# Mutations in a minibinder against a bacterial amidase

The target is a bacterial N-acetylmuramoyl-L-alanine amidase, a type of enzyme that cleaves cell-wall peptidoglycan. The site is formed largely by loops, with contributions from helices and strands, and mixes aromatic, polar and charged residues. All structures and binding calls here come from prediction, and none has been measured.

Target sequence: MKLDLNKIINVPLDKAQYFQEENKKTQIYLHHTAGGGDAKAVSRFWNSNETRIATAFVIGHNGEIVQCFSSKHWAWHLGIDVEDFSKNGTAYQNLNKSSVGVEVCNYGQLRLKSGKFYNYTGGLVDPRNVTTLEKPFKGFVYWEKYTDAQIESLRQLVTYLCETYDIPKTYRDEIFQIDKEAFKGTHGIFTHNSVRKDKSDIYPCPRMIDMLKNL

Starting binder, 65 residues in three helices: SESEKFVLEPIFMISSHLTEKEEEQLKEAMKHFPLKDNSETEEEFKKRFYKFLSKPLKKILKNRR

Computed backbone of the complex, before any changes:
């Protein structure tokens, strides 16, 4: 099923909160918000300061796709240390400009304590919303579940972006850790893990990986 | 506390997009941000917090290219 553009919810940022420069888009970076499930609230939060930190899209727990600004423009979303480019064998380039950021509303890793699951804010998480990985990812086995609605919305959105910007749909396991192809500006789909060793967005959820393999 | 929880999530949301050096600068700035007490409403506190984020973050990000 293709993305229905009429179902995208526009919650636009002030023009001062992103850059009006149009850029060729060659990469997509998948993020988690580290927050709750209301994608409209995420856009309003991006608009609450003058940092120009934002992503073009946010996907809420019910699968709503919120667009914060046109994906031909850009904002800060990667936070890559300049030194990490040379450490990964390439010259600096501003990958924020040449990429589209997509946030999935999710708190990330969870802690199990006394039989209950908690996110980093101390919020209690229903066990039905917990993914338990077979192998630890970055030291954690418990993660907030990506909903079926989020995975479907992300599938439709990523497909649309790849077709719009002629970005390859190829899946590689390497995207879940530091990935030299990401630093080189290689066209494709990446995660925040690909350029930040200290991040965990997105985690290698089996259902998400199956979706990415079948774009 | 509720005010501690309120600031924690926005800080993490912003920090996920900062470099490690910028995160440390934000952490240092946050040490001096007064948490909510009974003298202000929740809305007054939220407004004060978002205004605070704008100023130190502008300084932290000024050297980005």

Each mutant is built on and compared with the reference, the best design up to that point.

## 1. p.Leu57Arg

With p.Leu57Arg, the binder is much less likely to bind, by the model. Leu57, in its third helix, rests against target Thr51. The mutant cannot be placed reliably, so its contacts are unknown, but a long, charged side chain may be a poor substitute in this nonpolar contact.

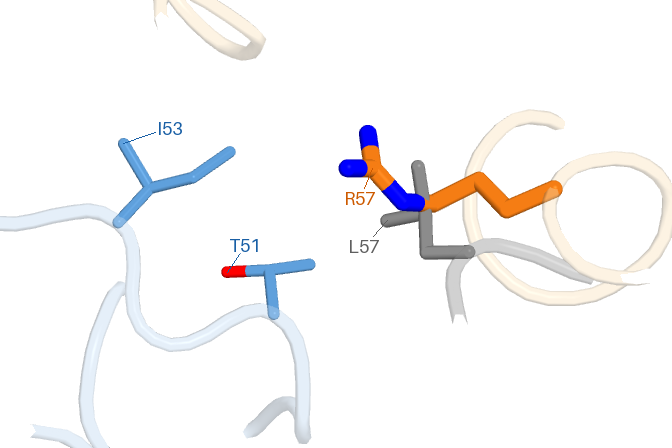
Binder p.Leu57Arg near target Thr51 and Ile53, with the old side chain gray, the new one orange and target residues blue. Throughout, dashed lines are the polar contacts of just the one model drawn; the text goes by what most predictions agree on, which may be fewer bonds.

## 2. p.Glu20Lys

The p.Glu20Lys mutant is about as likely to bind as the reference, by the model. Glu20, in the binder's second helix, lies near the similarly acidic target residues Asp81 and Asp198. Lysine removes that apparent repulsion and still touches Asp198, but forms no salt bridge. The reference stays.

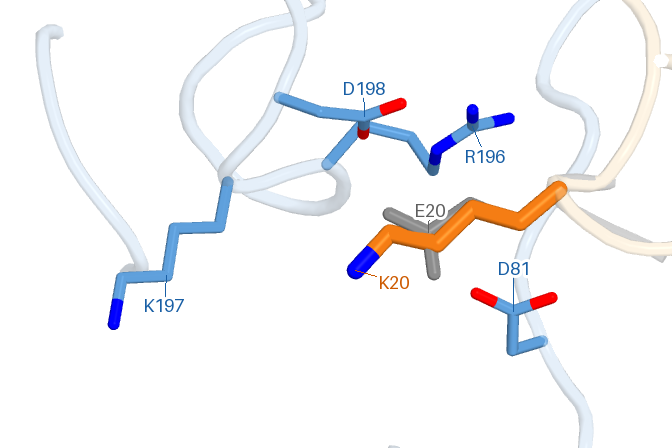
Binder p.Glu20Lys with target Asp81, Arg196, Lys197 and Asp198.

## 3. p.His17Ile

By the model, p.His17Ile makes binding less likely. His17, in the binder's first helix, sits among target His31, Trp46, Ile53 and His77, and hydrogen-bonds to Glu103 and the His77 backbone. Isoleucine contacts target Ile53, Trp76 and His77 and gains a backbone hydrogen bond to Gly79, but its side chain cannot replace the ring's polar bonds. Binder Glu9 also loses its bond to the target Gly36 backbone. The pocket appears to need polarity as well as bulk.

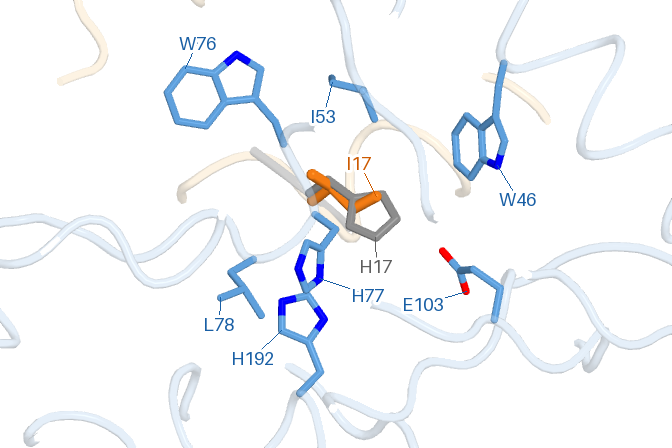
Binder p.His17Ile among target residues including Trp46, Ile53, His77 and Glu103.

## 4. p.Lys5Gly + p.Leu18Val

The model rates p.Lys5Gly + p.Leu18Val as far less likely to bind. In the reference, binder Lys5 only grazes target Thr121, while Leu18, in the loop after the first helix, hydrogen-bonds through its backbone to target Arg196. The mutant has no dependable placement. Glycine could loosen the helix and valine could distort the loop, but their effects cannot be separated.

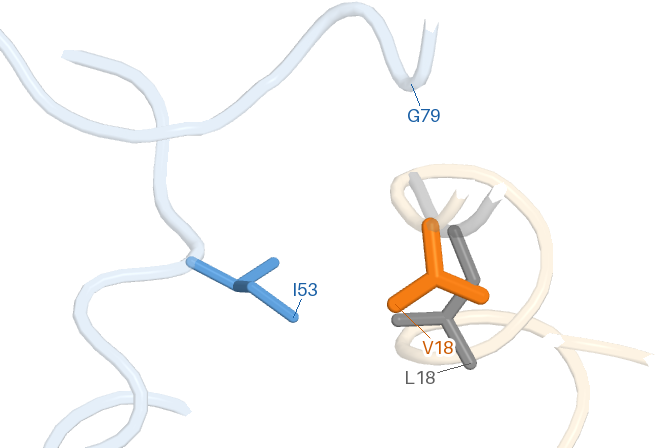
Binder p.Leu18Val near target Ile53 and Gly79.

## 5. p.Leu18Arg

On its own, p.Leu18Arg leaves the binder much less likely to bind, by the model. The complex is again too uncertain to read. Leucine's bond to target Arg196 uses only the backbone, so it does not explain why the side chain matters. Leucine may help hold the loop in shape near target Ile53 and Gly79.

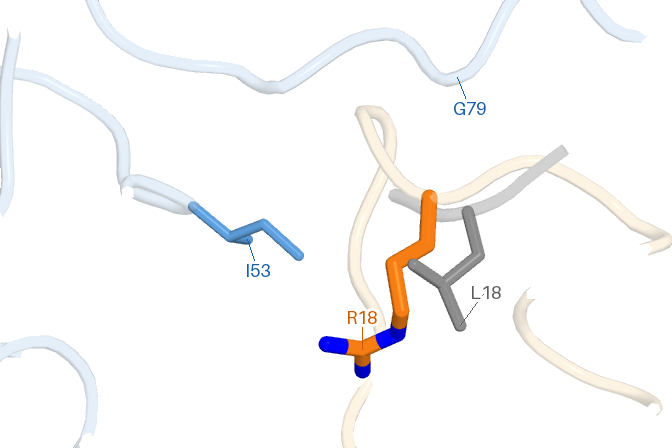
Binder p.Leu18Arg, laid onto the earlier design's pose, near target Ile53 and Gly79.

## 6. p.Pro10Leu + p.Glu23Gln

For p.Pro10Leu + p.Glu23Gln, the modelled likelihood of binding is essentially unchanged. Leucine keeps the contact that proline makes from the first helix to target Phe45. Glutamine, in the second helix, gives up salt bridges to target Arg196 and Lys199 but also removes a negative charge near Asp198. Binder Glu9 shifts from target Gly35 and Gly36 toward Thr121, and binder Ser15 loses its backbone bond to Lys199. Gains and losses may cancel, and neither mutation is kept.

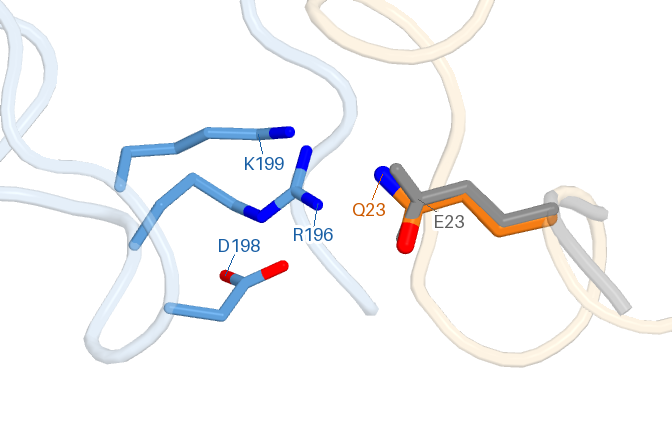
Binder p.Glu23Gln with target Arg196, Asp198 and Lys199.

## 7. p.Ser16His + p.Asp37Lys

The p.Ser16His + p.Asp37Lys mutant is more likely to bind, by the model, and becomes the reference. Ser16, in the binder's first helix, only brushes the target. Histidine reaches target His32 and Asp201, hydrogen-bonding to the backbone of the former and to the latter, while its own backbone takes over the Lys199 bond from binder Ser15. Binder Met13 gains contact with target Gly35, and Ile14 loses contact with target Ile53.

Binder residue 37 lies in a loop and makes no lasting contact in either form. The histidine's polar network is the more plausible cause, although neither mutation is tested alone.

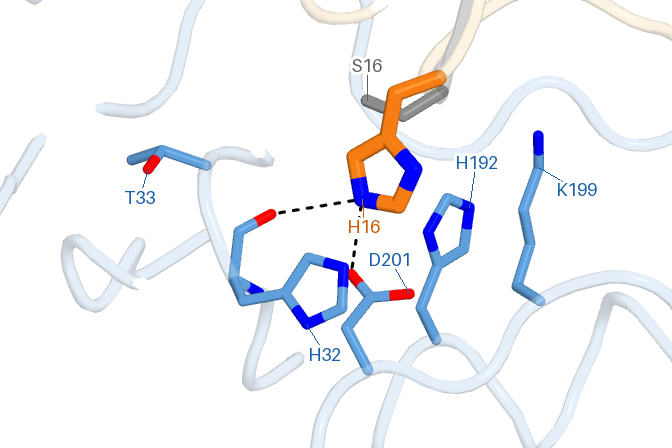
Binder p.Ser16His with target His32, Thr33, His192, Lys199 and Asp201.

## 8. p.Phe12Lys

Binding is more likely with p.Phe12Lys, by the model, and the mutation is carried forward. Both residues lie against target Tyr120 from the first helix, and binder Glu23 loses its salt bridge to target Lys199, so the contacts do not explain the gain. Lysine may suit this spot because its hydrocarbon stem can cover the ring while its charged tip stays in water.

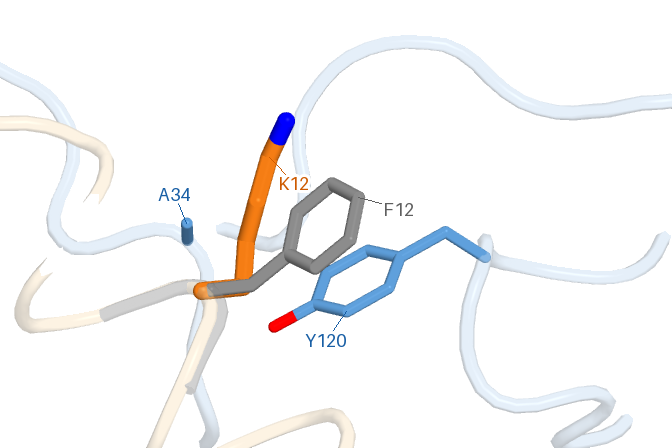
Binder p.Phe12Lys with target Ala34 and Tyr120.

## 9. p.Glu9Lys

The charge reversal p.Glu9Lys makes binding neither more nor less likely, by the model. Glu9, in the first helix, lies against target Gly35 and Tyr107 and hydrogen-bonds to Tyr107 and the Gly36 backbone. Lysine keeps the packing without those bonds, suggesting that reach matters more here than charge. Glu9 is retained.

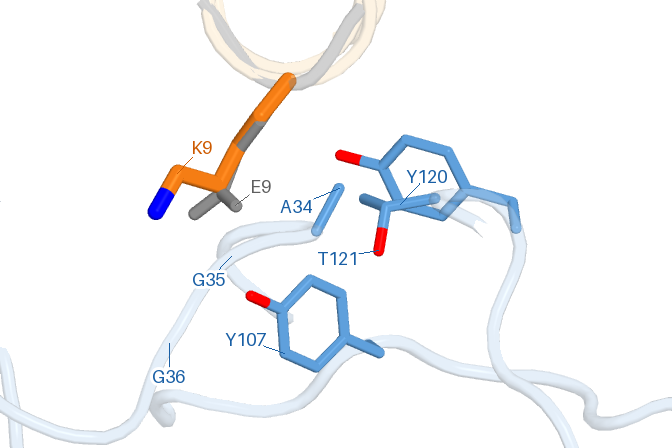
Binder p.Glu9Lys with target residues including Gly35, Gly36 and Tyr107.

## 10. p.Arg65Gln

By the model, p.Arg65Gln is about as likely to bind as the reference, which stays. The binder's terminal arginine touches target Tyr92 and forms a backbone hydrogen bond with it, whereas glutamine only skims Trp74, Trp76 and Lys97. This probably flexible end seems to contribute little.

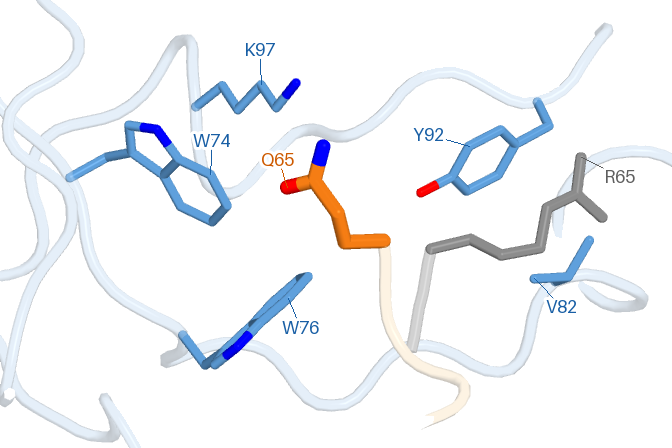
Binder p.Arg65Gln with target residues including Trp74, Trp76, Tyr92 and Lys97.

## 11. p.Leu18Ala + p.Arg65Leu

Combining p.Leu18Ala + p.Arg65Leu gives a design less likely to bind, by the model. Alanine preserves the backbone bond to target Arg196, while Leu65 has no persistent partner. Binder His17 loses its contact with target His31 and its bond to the His77 backbone, and Glu20 leaves target Asp198. Since position 65 tolerates glutamine, the smaller residue 18 is the likelier cause, perhaps by giving His17 less support.

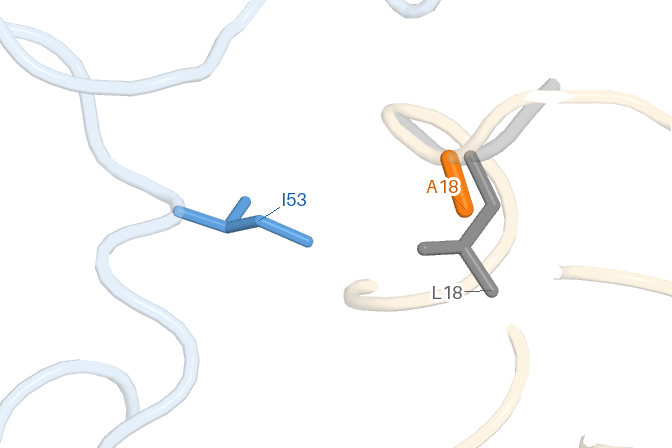
Binder p.Leu18Ala near target Ile53.

## 12. p.Glu9Asp + p.Leu18Ile

The p.Glu9Asp + p.Leu18Ile mutant is far less likely to bind, by the model. The shorter aspartate hydrogen-bonds to target Tyr107 and Tyr120 but no longer reaches Gly35 or Gly36. Isoleucine keeps the backbone bond to Arg196. Binder His16 loses its bonds to target His32 and Lys199, the latter passing to Ser15, and Met13 leaves target Gly35. Either mutation could be unsettling the first helix, and new contacts with target Ala34 and Ser48 do not compensate.

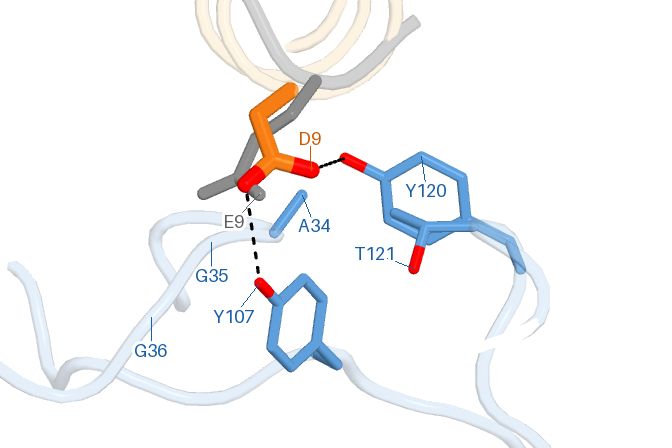
Binder p.Glu9Asp with target residues including Gly35, Gly36, Tyr107 and Tyr120.

## 13. p.Glu9Met + p.Leu18Ile

With p.Glu9Met + p.Leu18Ile, the model finds binding less likely. Methionine lies against target Gly35 and Tyr107 without hydrogen bonds, and Ile18 still bonds to Arg196. The target Lys199 bond again passes from binder His16 to Ser15, while Met13 and Ile14 gain contacts with target Thr33 and Ile53, respectively.

The loss is smaller than with aspartate on the same Ile18 background, which supports a long side chain at position 9. The remaining penalty may come from isoleucine's branching near the backbone.

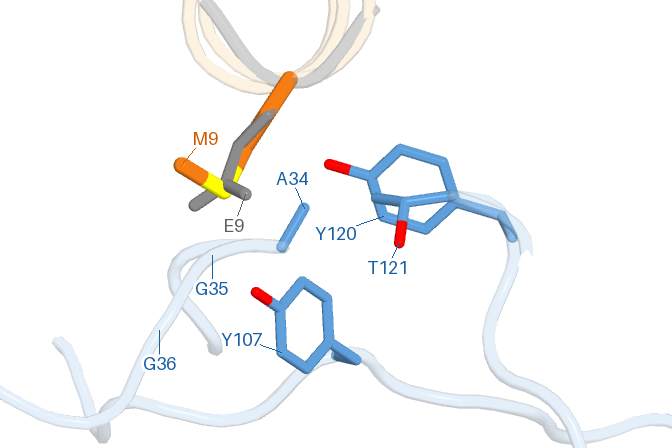
Binder p.Glu9Met with target residues including Gly35, Gly36 and Tyr107.

## 14. p.Glu20Arg

The predicted likelihood of binding holds about level with p.Glu20Arg. Glutamate sits against target Asp198, whereas arginine forms salt bridges with Asp81, Asp84 and Asp198, plus a backbone bond to Asp81. It also approaches the positive target Arg196. As with lysine, reversing the charge brings no clear benefit, perhaps because water weakens these surface interactions. Glu20 stays.

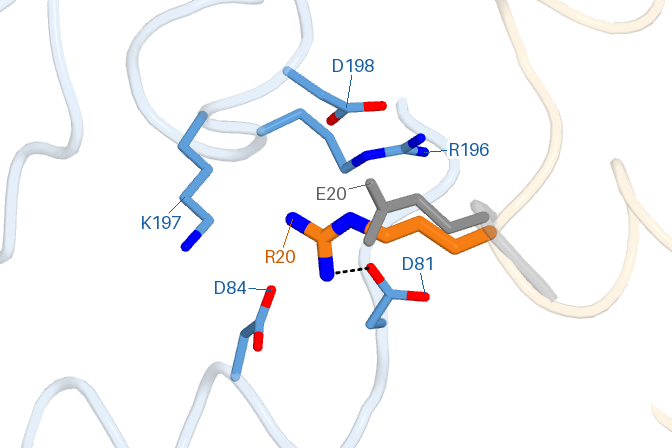
Binder p.Glu20Arg with target Asp81, Asp84, Arg196, Lys197 and Asp198.

## 15. p.His16Arg + p.Thr19Tyr

By the model, p.His16Arg + p.Thr19Tyr is much less likely to bind. Arginine keeps the bond to the target His32 backbone and forms a salt bridge with Asp201, but loses the backbone bond to Lys199. Tyrosine extends the binder loop's contact from target Gly79 to Ile80 and Asp81. Binder Glu23 also gains salt bridges to target Arg196 and Lys199, and Lys5 meets target Thr121. These contacts do not account for so large a loss, though either bulkier residue might strain the fit.

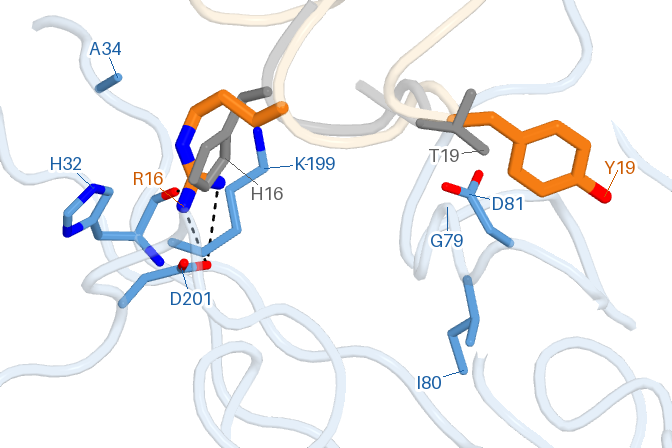
Binder p.His16Arg + p.Thr19Tyr with target residues including His32, Gly79, Ile80, Asp81 and Asp201.

## 16. p.Pro10Lys

The p.Pro10Lys mutant is more likely to bind, by the model, and becomes the reference. Lysine keeps proline's contact with target Phe45, while binder Lys5 and Tyr50 gain contacts with target Thr121 and Ser48, respectively. Removing proline may regularize the first helix. Leucine here brought no gain when paired with p.Glu23Gln, so either that partner masked a benefit or lysine offers something more, such as its charged tip.

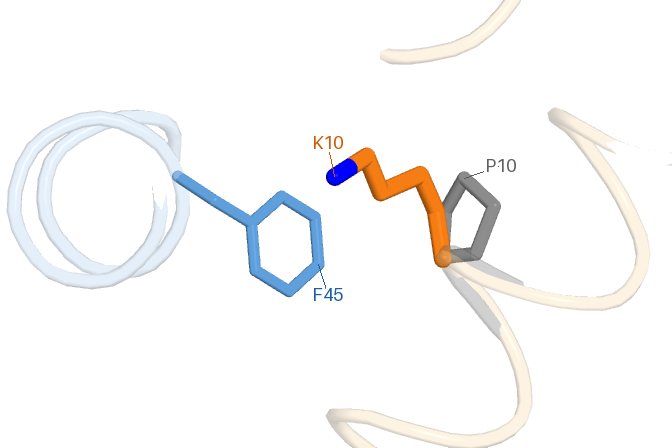
Binder p.Pro10Lys with target Phe45.

## The final design

The best design carries p.Pro10Lys + p.Phe12Lys + p.Ser16His + p.Asp37Lys. By the model, it is far more likely to bind than the starting binder, and its interface is predicted with confidence.

Final sequence: SESEKFVLEKIKMISHHLTEKEEEQLKEAMKHFPLKKNSETEEEFKKRFYKFLSKPLKKILKNRR

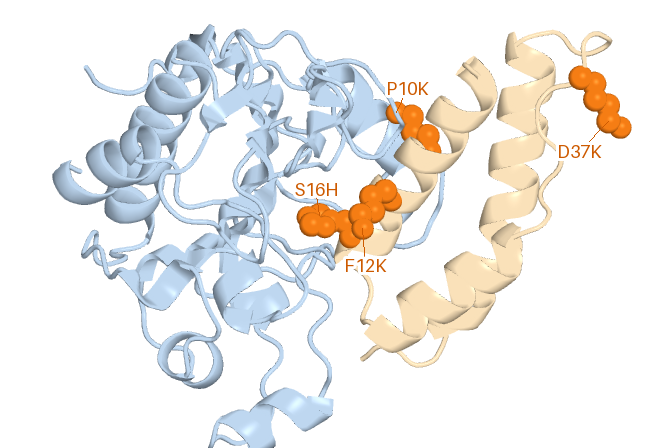
The final complex, with the target pale blue, the binder pale orange and side chains that differ from the start shown as orange spheres.

## What this target wants from a binder

The predictions favor an interface carried by the binder's first helix and the loop after it. Histidine at 17 bonds to target Glu103 and His77, and histidine at 16, though never tested alone, bonds to His32 and Asp201. Lysines at 10 and 12 suit target Phe45 and Tyr120, and position 9 appears to need a long side chain that reaches Gly35 and Tyr107. Binder Met13, Ile14 and Tyr50, all unmutated here, also cover target Phe45.

Leucine is favored at binder position 18, where every design with a replacement fares worse, and at 57, against target Thr51. Positions 20 and 65 tolerate some change without gain. The predictions argue against arginine at 18 or 57, isoleucine at 17, aspartate at 9, and Arg16 combined with Tyr19. Extra salt bridges alone are no sign that a design is more likely to bind in the model.